# Shaping a minibinder against DndE

The target is DndE, a DNA sulfur modification protein from Bacteroidota. Its binding site is a mostly helical surface that mixes nonpolar and charged side chains.

Target sequence: MFNTIKTSKENKERVVQLTRKLNLGAENVIARIAFAYSLGNEHKVNLSEVHDSQGKEYTYKVLFGDYGDFYMAILCVHYNIHISDKDLARYVKMHIDDGLEMIEKEFKNFSGSGIDFLTQRIEGGLT

Starting 64-residue minibinder: MKKIIEILKKVENSEKPSKTAVEAVREAIGDEEEATIALALALVADNAEKVRKLREAIEELANS

Predicted starting complex, target first:
Amino acid sequence: MFNTIKTSKENKERVVQLTRKLNLGAENVIARIAFAYSLGNEHKVNLSEVHDSQGKEYTYKVLFGDYGDFYMAILCVHYNIHISDKDLARYVKMHIDDGLEMIEKEFKNFSGSGIDFLTQRIEGGLT
Amino acid sequence: MKKIIEILKKVENSEKPSKTAVEAVREAIGDEEEATIALALALVADNAEKVRKLREAIEELANS
């Protein structure tokens, strides 16, 4: 399993702001939500697109706690890869960065709580 | 992980997997980690085949 990842420079501040605005937990919880938010869109990142890694450093344990296998299963099913894939950490970093950007852009115009925002997205995607 | 597998089985066997996952989020009040897991599942669960693949992958990893 990878040891650490770093977000982009812009996402270092973005996660701080979203943690405050969404009121759903600490920064690691917001990062987990961003990860799932990005992967829920059937979106696949291009590994050849280099993103800066000048943001905040997160260990695997800080990101996913005792449930890393759950979050890694989401990623592996999304890409049809094995958990030993050499690019696993890069996928994690890129989807956290992507999710933070998506949530910031979409929540900016939303009038409600963080949980209302996510519930609307879940219900809108399901029907 | 045992609790996550139980949630996944409930969602997999439901007629509307994503709606069942939303209900699991609402029922997880008072446990931040459990609520976050249910929320993540609700965000990614768009059909029963995907939920089944997730359950199988998690079970395989938990037994390694």

All structures and binding outcomes here are computed predictions, not measurements. Each trial makes replacements in the running best, which is initially the starting binder, and is compared with it.

## Around target Y67 and F70

Trial 1 makes E34L in binder helix 3, where the glutamate has no lasting contact with the target. The replacement is predicted to strengthen binding and is carried forward. Leucine finds no steady partner either, so contacts do not explain the gain.

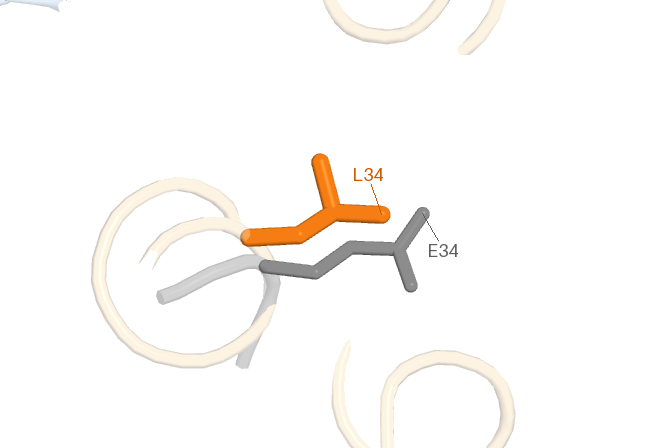
E34L, with the old side chain gray and the new one orange; target residues, blue in close-ups, are too distant to be drawn here. Only one of the repeated predictions is pictured each time, with dashes for its possible hydrogen bonds; the text goes by what most predictions agree on, which may be fewer bonds.

Trial 2, M1F, changes a binder loop methionine that rests against target Y67, D69 and F70. Predicted binding weakens, so methionine stays. Phenylalanine keeps the other partners but loses F70, perhaps because a rigid ring follows this surface less well than a flexible chain.

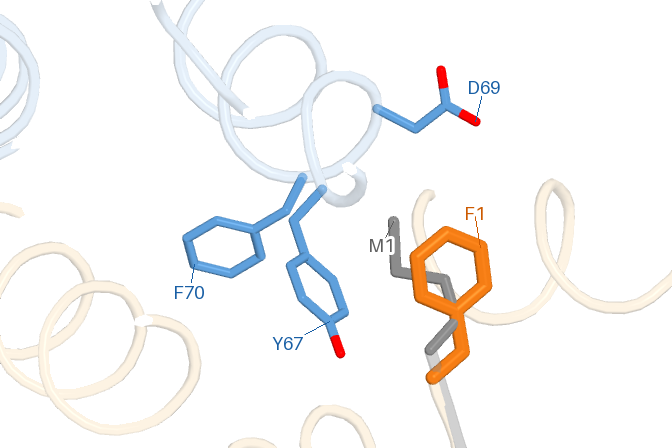
M1F beside target Y67, D69 and F70.

In trial 3, I4T+S18W replaces an isoleucine touching target Y67 and F70 and a serine touching target L126. The pair is predicted to weaken binding and is dropped. Threonine retains only F70, while tryptophan still meets L126. Reduced nonpolar cover of Y67 may matter, but either replacement could be responsible.

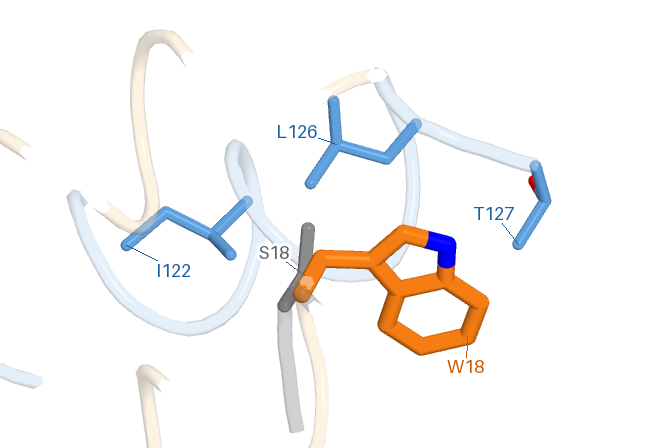
S18W with target I122, L126 and T127.

Trial 4, I4N+L41K, changes the same isoleucine along with a leucine that grazes target F70. Predicted binding is far weaker, and neither replacement is kept. The variant has no reliable modelled placement, so its contacts are unknown. Burying an amide and a charge near an aromatic ring is plausibly costly, since both must give up water.

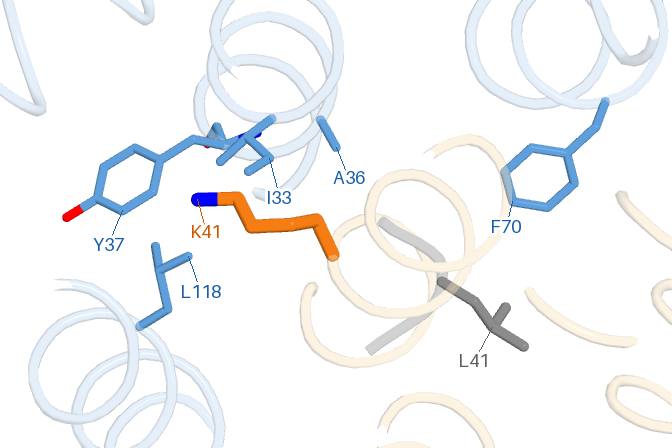
L41K, laid onto the earlier design's pose, with target I33, A36, Y37, F70 and L118.

## Along binder helices 3 and 4

Trial 5 combines E32Q+L54K. The glutamate lies against target V29, and the leucine against target A73 and I74. This is predicted to weaken binding greatly and is discarded. The bound arrangement is uncertain. Lysine facing a nonpolar patch is a likely cause, though its effect is not isolated.

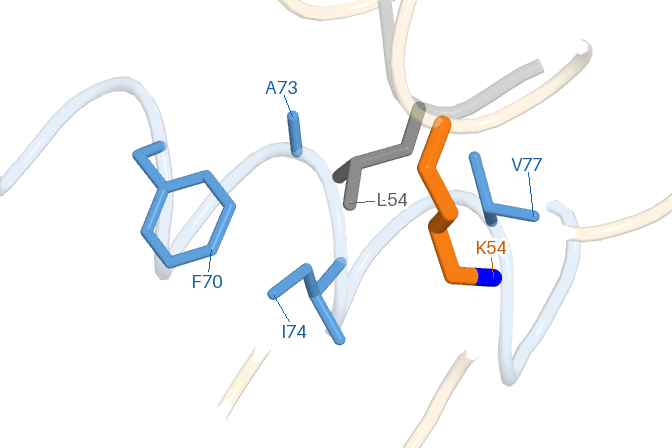
L54K with target F70, A73, I74 and V77.

Trial 6 makes K50W in binder helix 4, where lysine only brushes target L39 and V77. Predicted binding is about the same, so lysine remains. Tryptophan settles against target I74 and V77, showing that added contact need not bring a benefit.

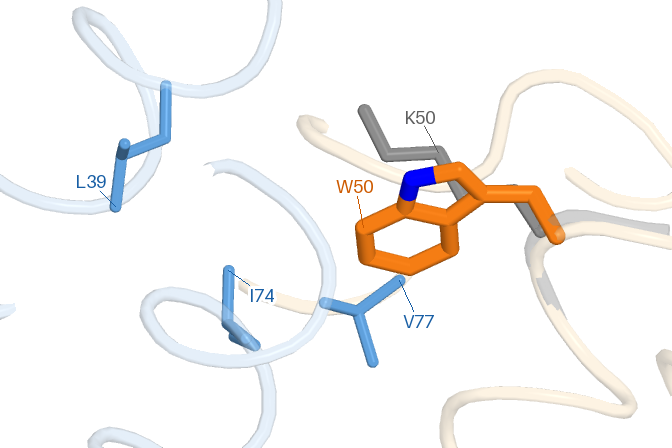
K50W near target L39, I74 and V77.

In trial 7, L43G removes a helix 3 side chain nestled against target A36, Y37 and I122. The replacement is predicted to weaken binding and is left behind. Glycine hardly reaches target G40, and contacts shift elsewhere, including a new salt bridge from binder R26 to target E123. That apparently cannot offset the lost packing, and glycine may also loosen the helix.

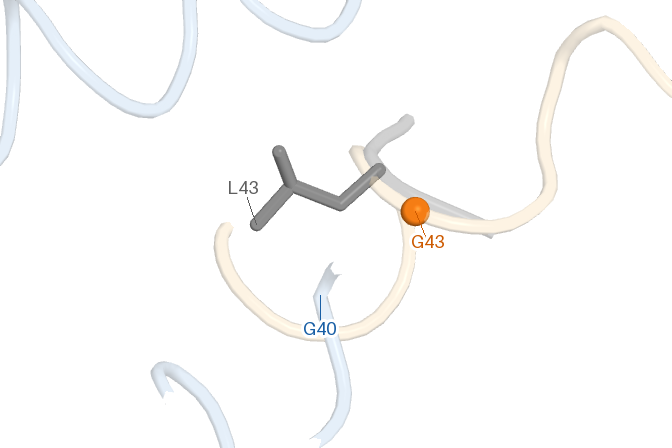
L43G near target G40, with the old binder laid onto the new pose.

Trial 8, S18T+L39F, alters the serine beside target L126 and a leucine contacting target I33 and L118. Modelled binding weakens, and the running best stands. Threonine keeps L126, phenylalanine trades I33 for target I122, and binder V44 loses target A36. The ring may disturb the seating of helix 3, although threonine could contribute too.

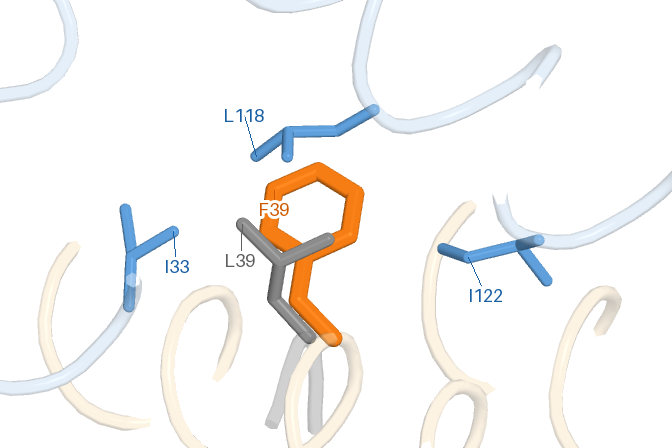
L39F among target I33, L118 and I122.

Trial 9 makes I37A, shortening a helix 3 residue that touches target Y67, F70 and Y71. This is predicted to strengthen binding and joins the running best. Alanine still meets Y67 and F70, and a backbone hydrogen bond links it to Y71. Binder L34, A40 and L43 gain contacts with target Y67, Y71 and R121, respectively. A smaller side chain probably lets the helix sit closer to the aromatic cluster.

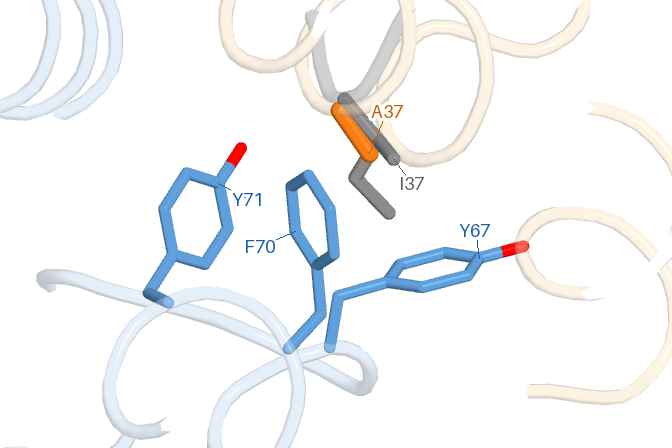
I37A against target Y67, F70 and Y71.

## The flanks near target L126 and V77

Trial 10 tests A45Y+K50W, at a loop alanine that skims target L126 and a lysine that skims target L39. Predicted binding changes little, and neither is adopted. Tyrosine has no stable partner, while tryptophan reaches target V77. Both positions seem too peripheral for this added bulk to pay off.

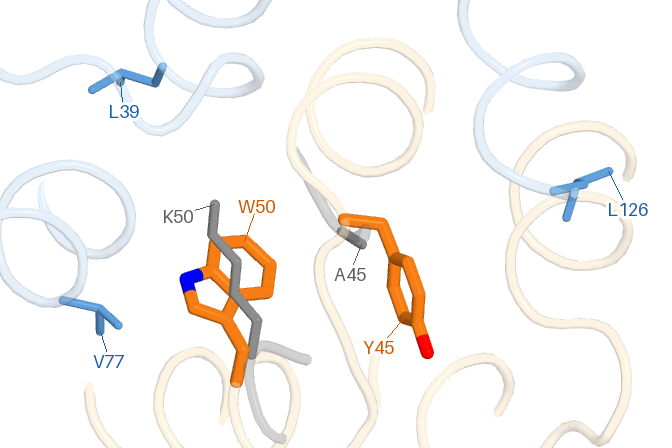
A45Y+K50W with target L39, V77 and L126.

Trial 11 makes S18K+V22L in binder helix 2. Serine touches target L126, and valine scarcely reaches target I122. The pair is predicted to strengthen binding, and both are kept. Lysine lies against I122 and L126, and leucine against I122 and target E123, although binder L43 loses target R121 and binder V44 loses target G40. Longer side chains likely span the gap better, but their separate shares are unknown.

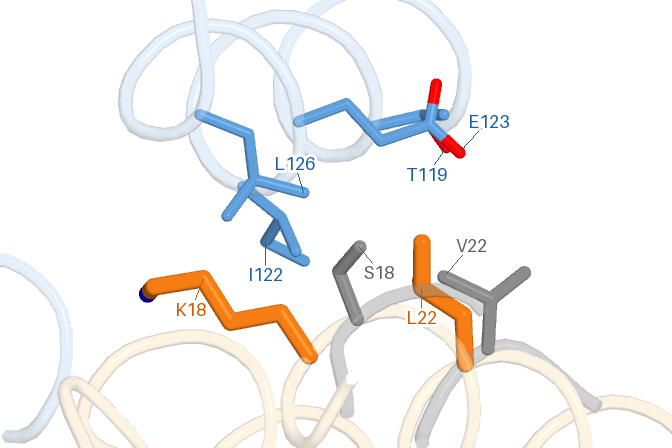
S18K+V22L facing target T119, I122, E123 and L126.

In trial 12, L34E+L54A replaces one leucine resting on target Y67 and another covering target A73, I74 and V77. Computed binding weakens, so both leucines stay. The new residues make only glancing contact, and binder L61 loses target I83. Lost nonpolar packing probably outweighs the new links from binder K50, a salt bridge to target E42 and contact with V77.

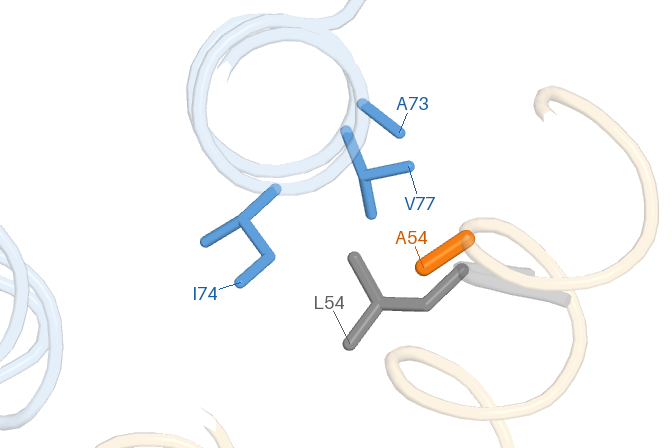
L54A with target A73, I74 and V77.

Trial 13, L39V+L61F, changes leucines that meet target I33 and L118, and target D69 and I83, respectively. Predicted binding holds level, and the pair is not retained. Valine largely withdraws from the surface, whereas phenylalanine adds target M72, A73 and C76. A loss and a gain may cancel, or neither may matter much.

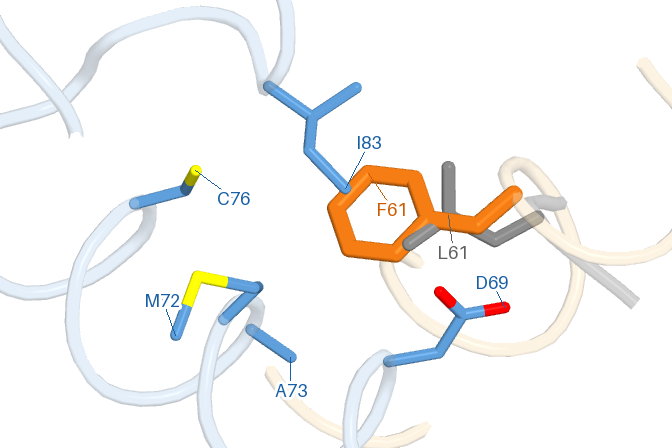
L61F with target D69, M72, A73, C76 and I83.

## Binder helix 3, from target R32 to I122

Trial 14 makes T36M, where threonine leans on target R32. Binding is predicted to stay much the same, so threonine remains. Methionine reaches target V29 and I33, with a backbone hydrogen bond to target Y71. Meanwhile binder E32 loses V29, and binder L39 loses I33 and target L118, which suggests that contact is merely redistributed.

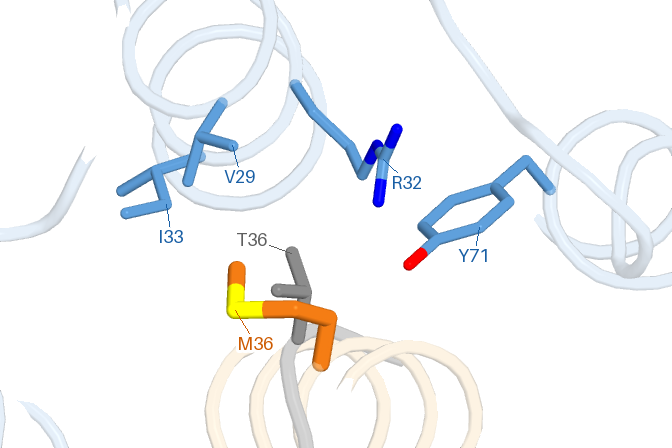
T36M among target V29, R32, I33 and Y71.

Trial 15, A42W, enlarges an alanine set against target I122. It is predicted to weaken binding sharply and is rejected. Tryptophan touches target L118, T119 and I122, but binder L22 loses I122. Binder E32 loses target V29, and binder E33 gives up its salt bridge with target R32 while gaining target G65 and D66. The large ring seems to push the binder out of its favored position.

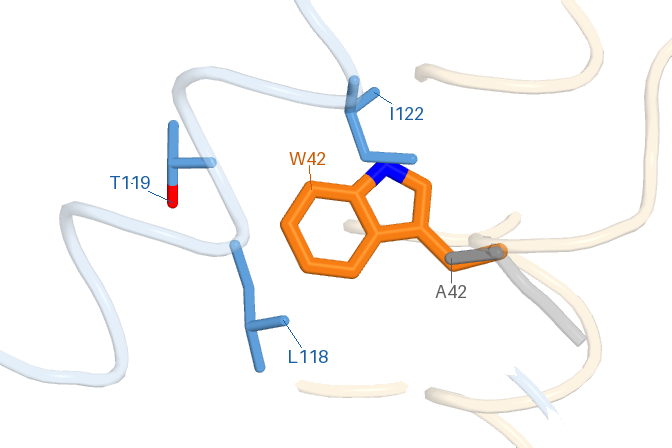
A42W against target L118, T119 and I122.

## Binder helix 4 against target A73

Trial 16 combines L54I+I58A. The leucine contacts target A73, I74 and V77, and the isoleucine target F70 and A73. The pair is predicted to strengthen binding greatly and enters the running best. Binder I54 now meets F70, I74 and V77, while A58 only grazes the target. Binder E33 gains a hydrogen bond to the target D66 backbone, and binder L61 reaches target M72. Trimming one side chain while reshaping its neighbor may seat the helix better, but neither can be credited alone.

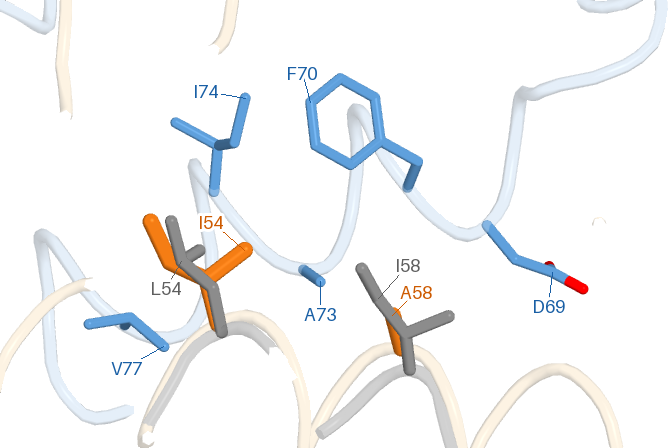
L54I+I58A with target D69, F70, A73, I74 and V77.

Trial 17, L61M+A62T, replaces a leucine touching target D69, M72 and I83 and an alanine just brushing D69. Predicted binding is essentially unchanged, so the running best stands. Methionine adds target A73 and C76, and threonine hydrogen bonds to D69. Near the end of the helix, that bond may simply replace bonds to water.

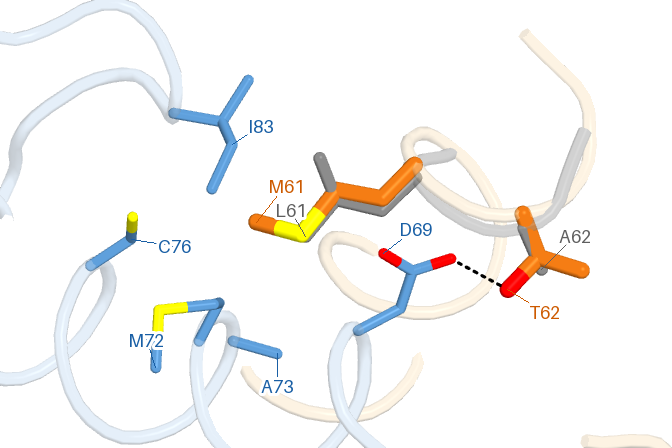
L61M+A62T with target D69, M72, A73, C76 and I83.

## What DndE wants from a binder

The best design overall carries S18K+V22L+E34L+I37A+L54I+I58A. It has a confidently modelled interface and is predicted to bind far more strongly than the start.

Final sequence: MKKIIEILKKVENSEKPKKTALEAVREAIGDEELATAALALALVADNAEKVRKIREAAEELANS

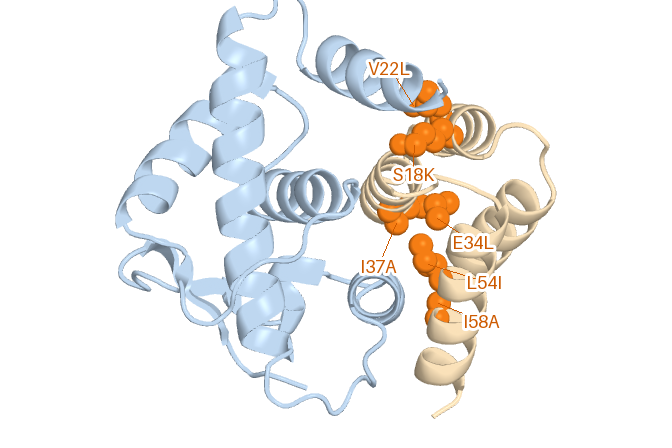
The whole final complex, with the target pale blue, the binder pale orange and side chains that differ from the start as orange spheres.

The predictions favor a closely fitted nonpolar face. Binder M1, I4, L34 and L41 cover the patch around target Y67 and F70. Binder L39 and L43 supply aliphatic packing along helix 3, and binder I54 lies against target F70, I74 and V77. On helix 2, the longer pair K18 and L22 reaches the region of target I122. Binder E33 adds polar links to target R32 and the D66 backbone.

Small side chains matter too. The predictions favor alanine at binder positions 37 and 42, and at 58 when paired with I54.

They disfavor tryptophan at binder position 42, glycine at 43 and phenylalanine at 1. Polar or charged residues at 4, 41 and 54, alanine at 54 and phenylalanine at 39 also look unfavorable, though that evidence comes from paired replacements. The larger side chains tried at 36, 45, 50, 61 and 62 bring no predicted gain, so a new contact is best judged by what happens to the rest of the interface.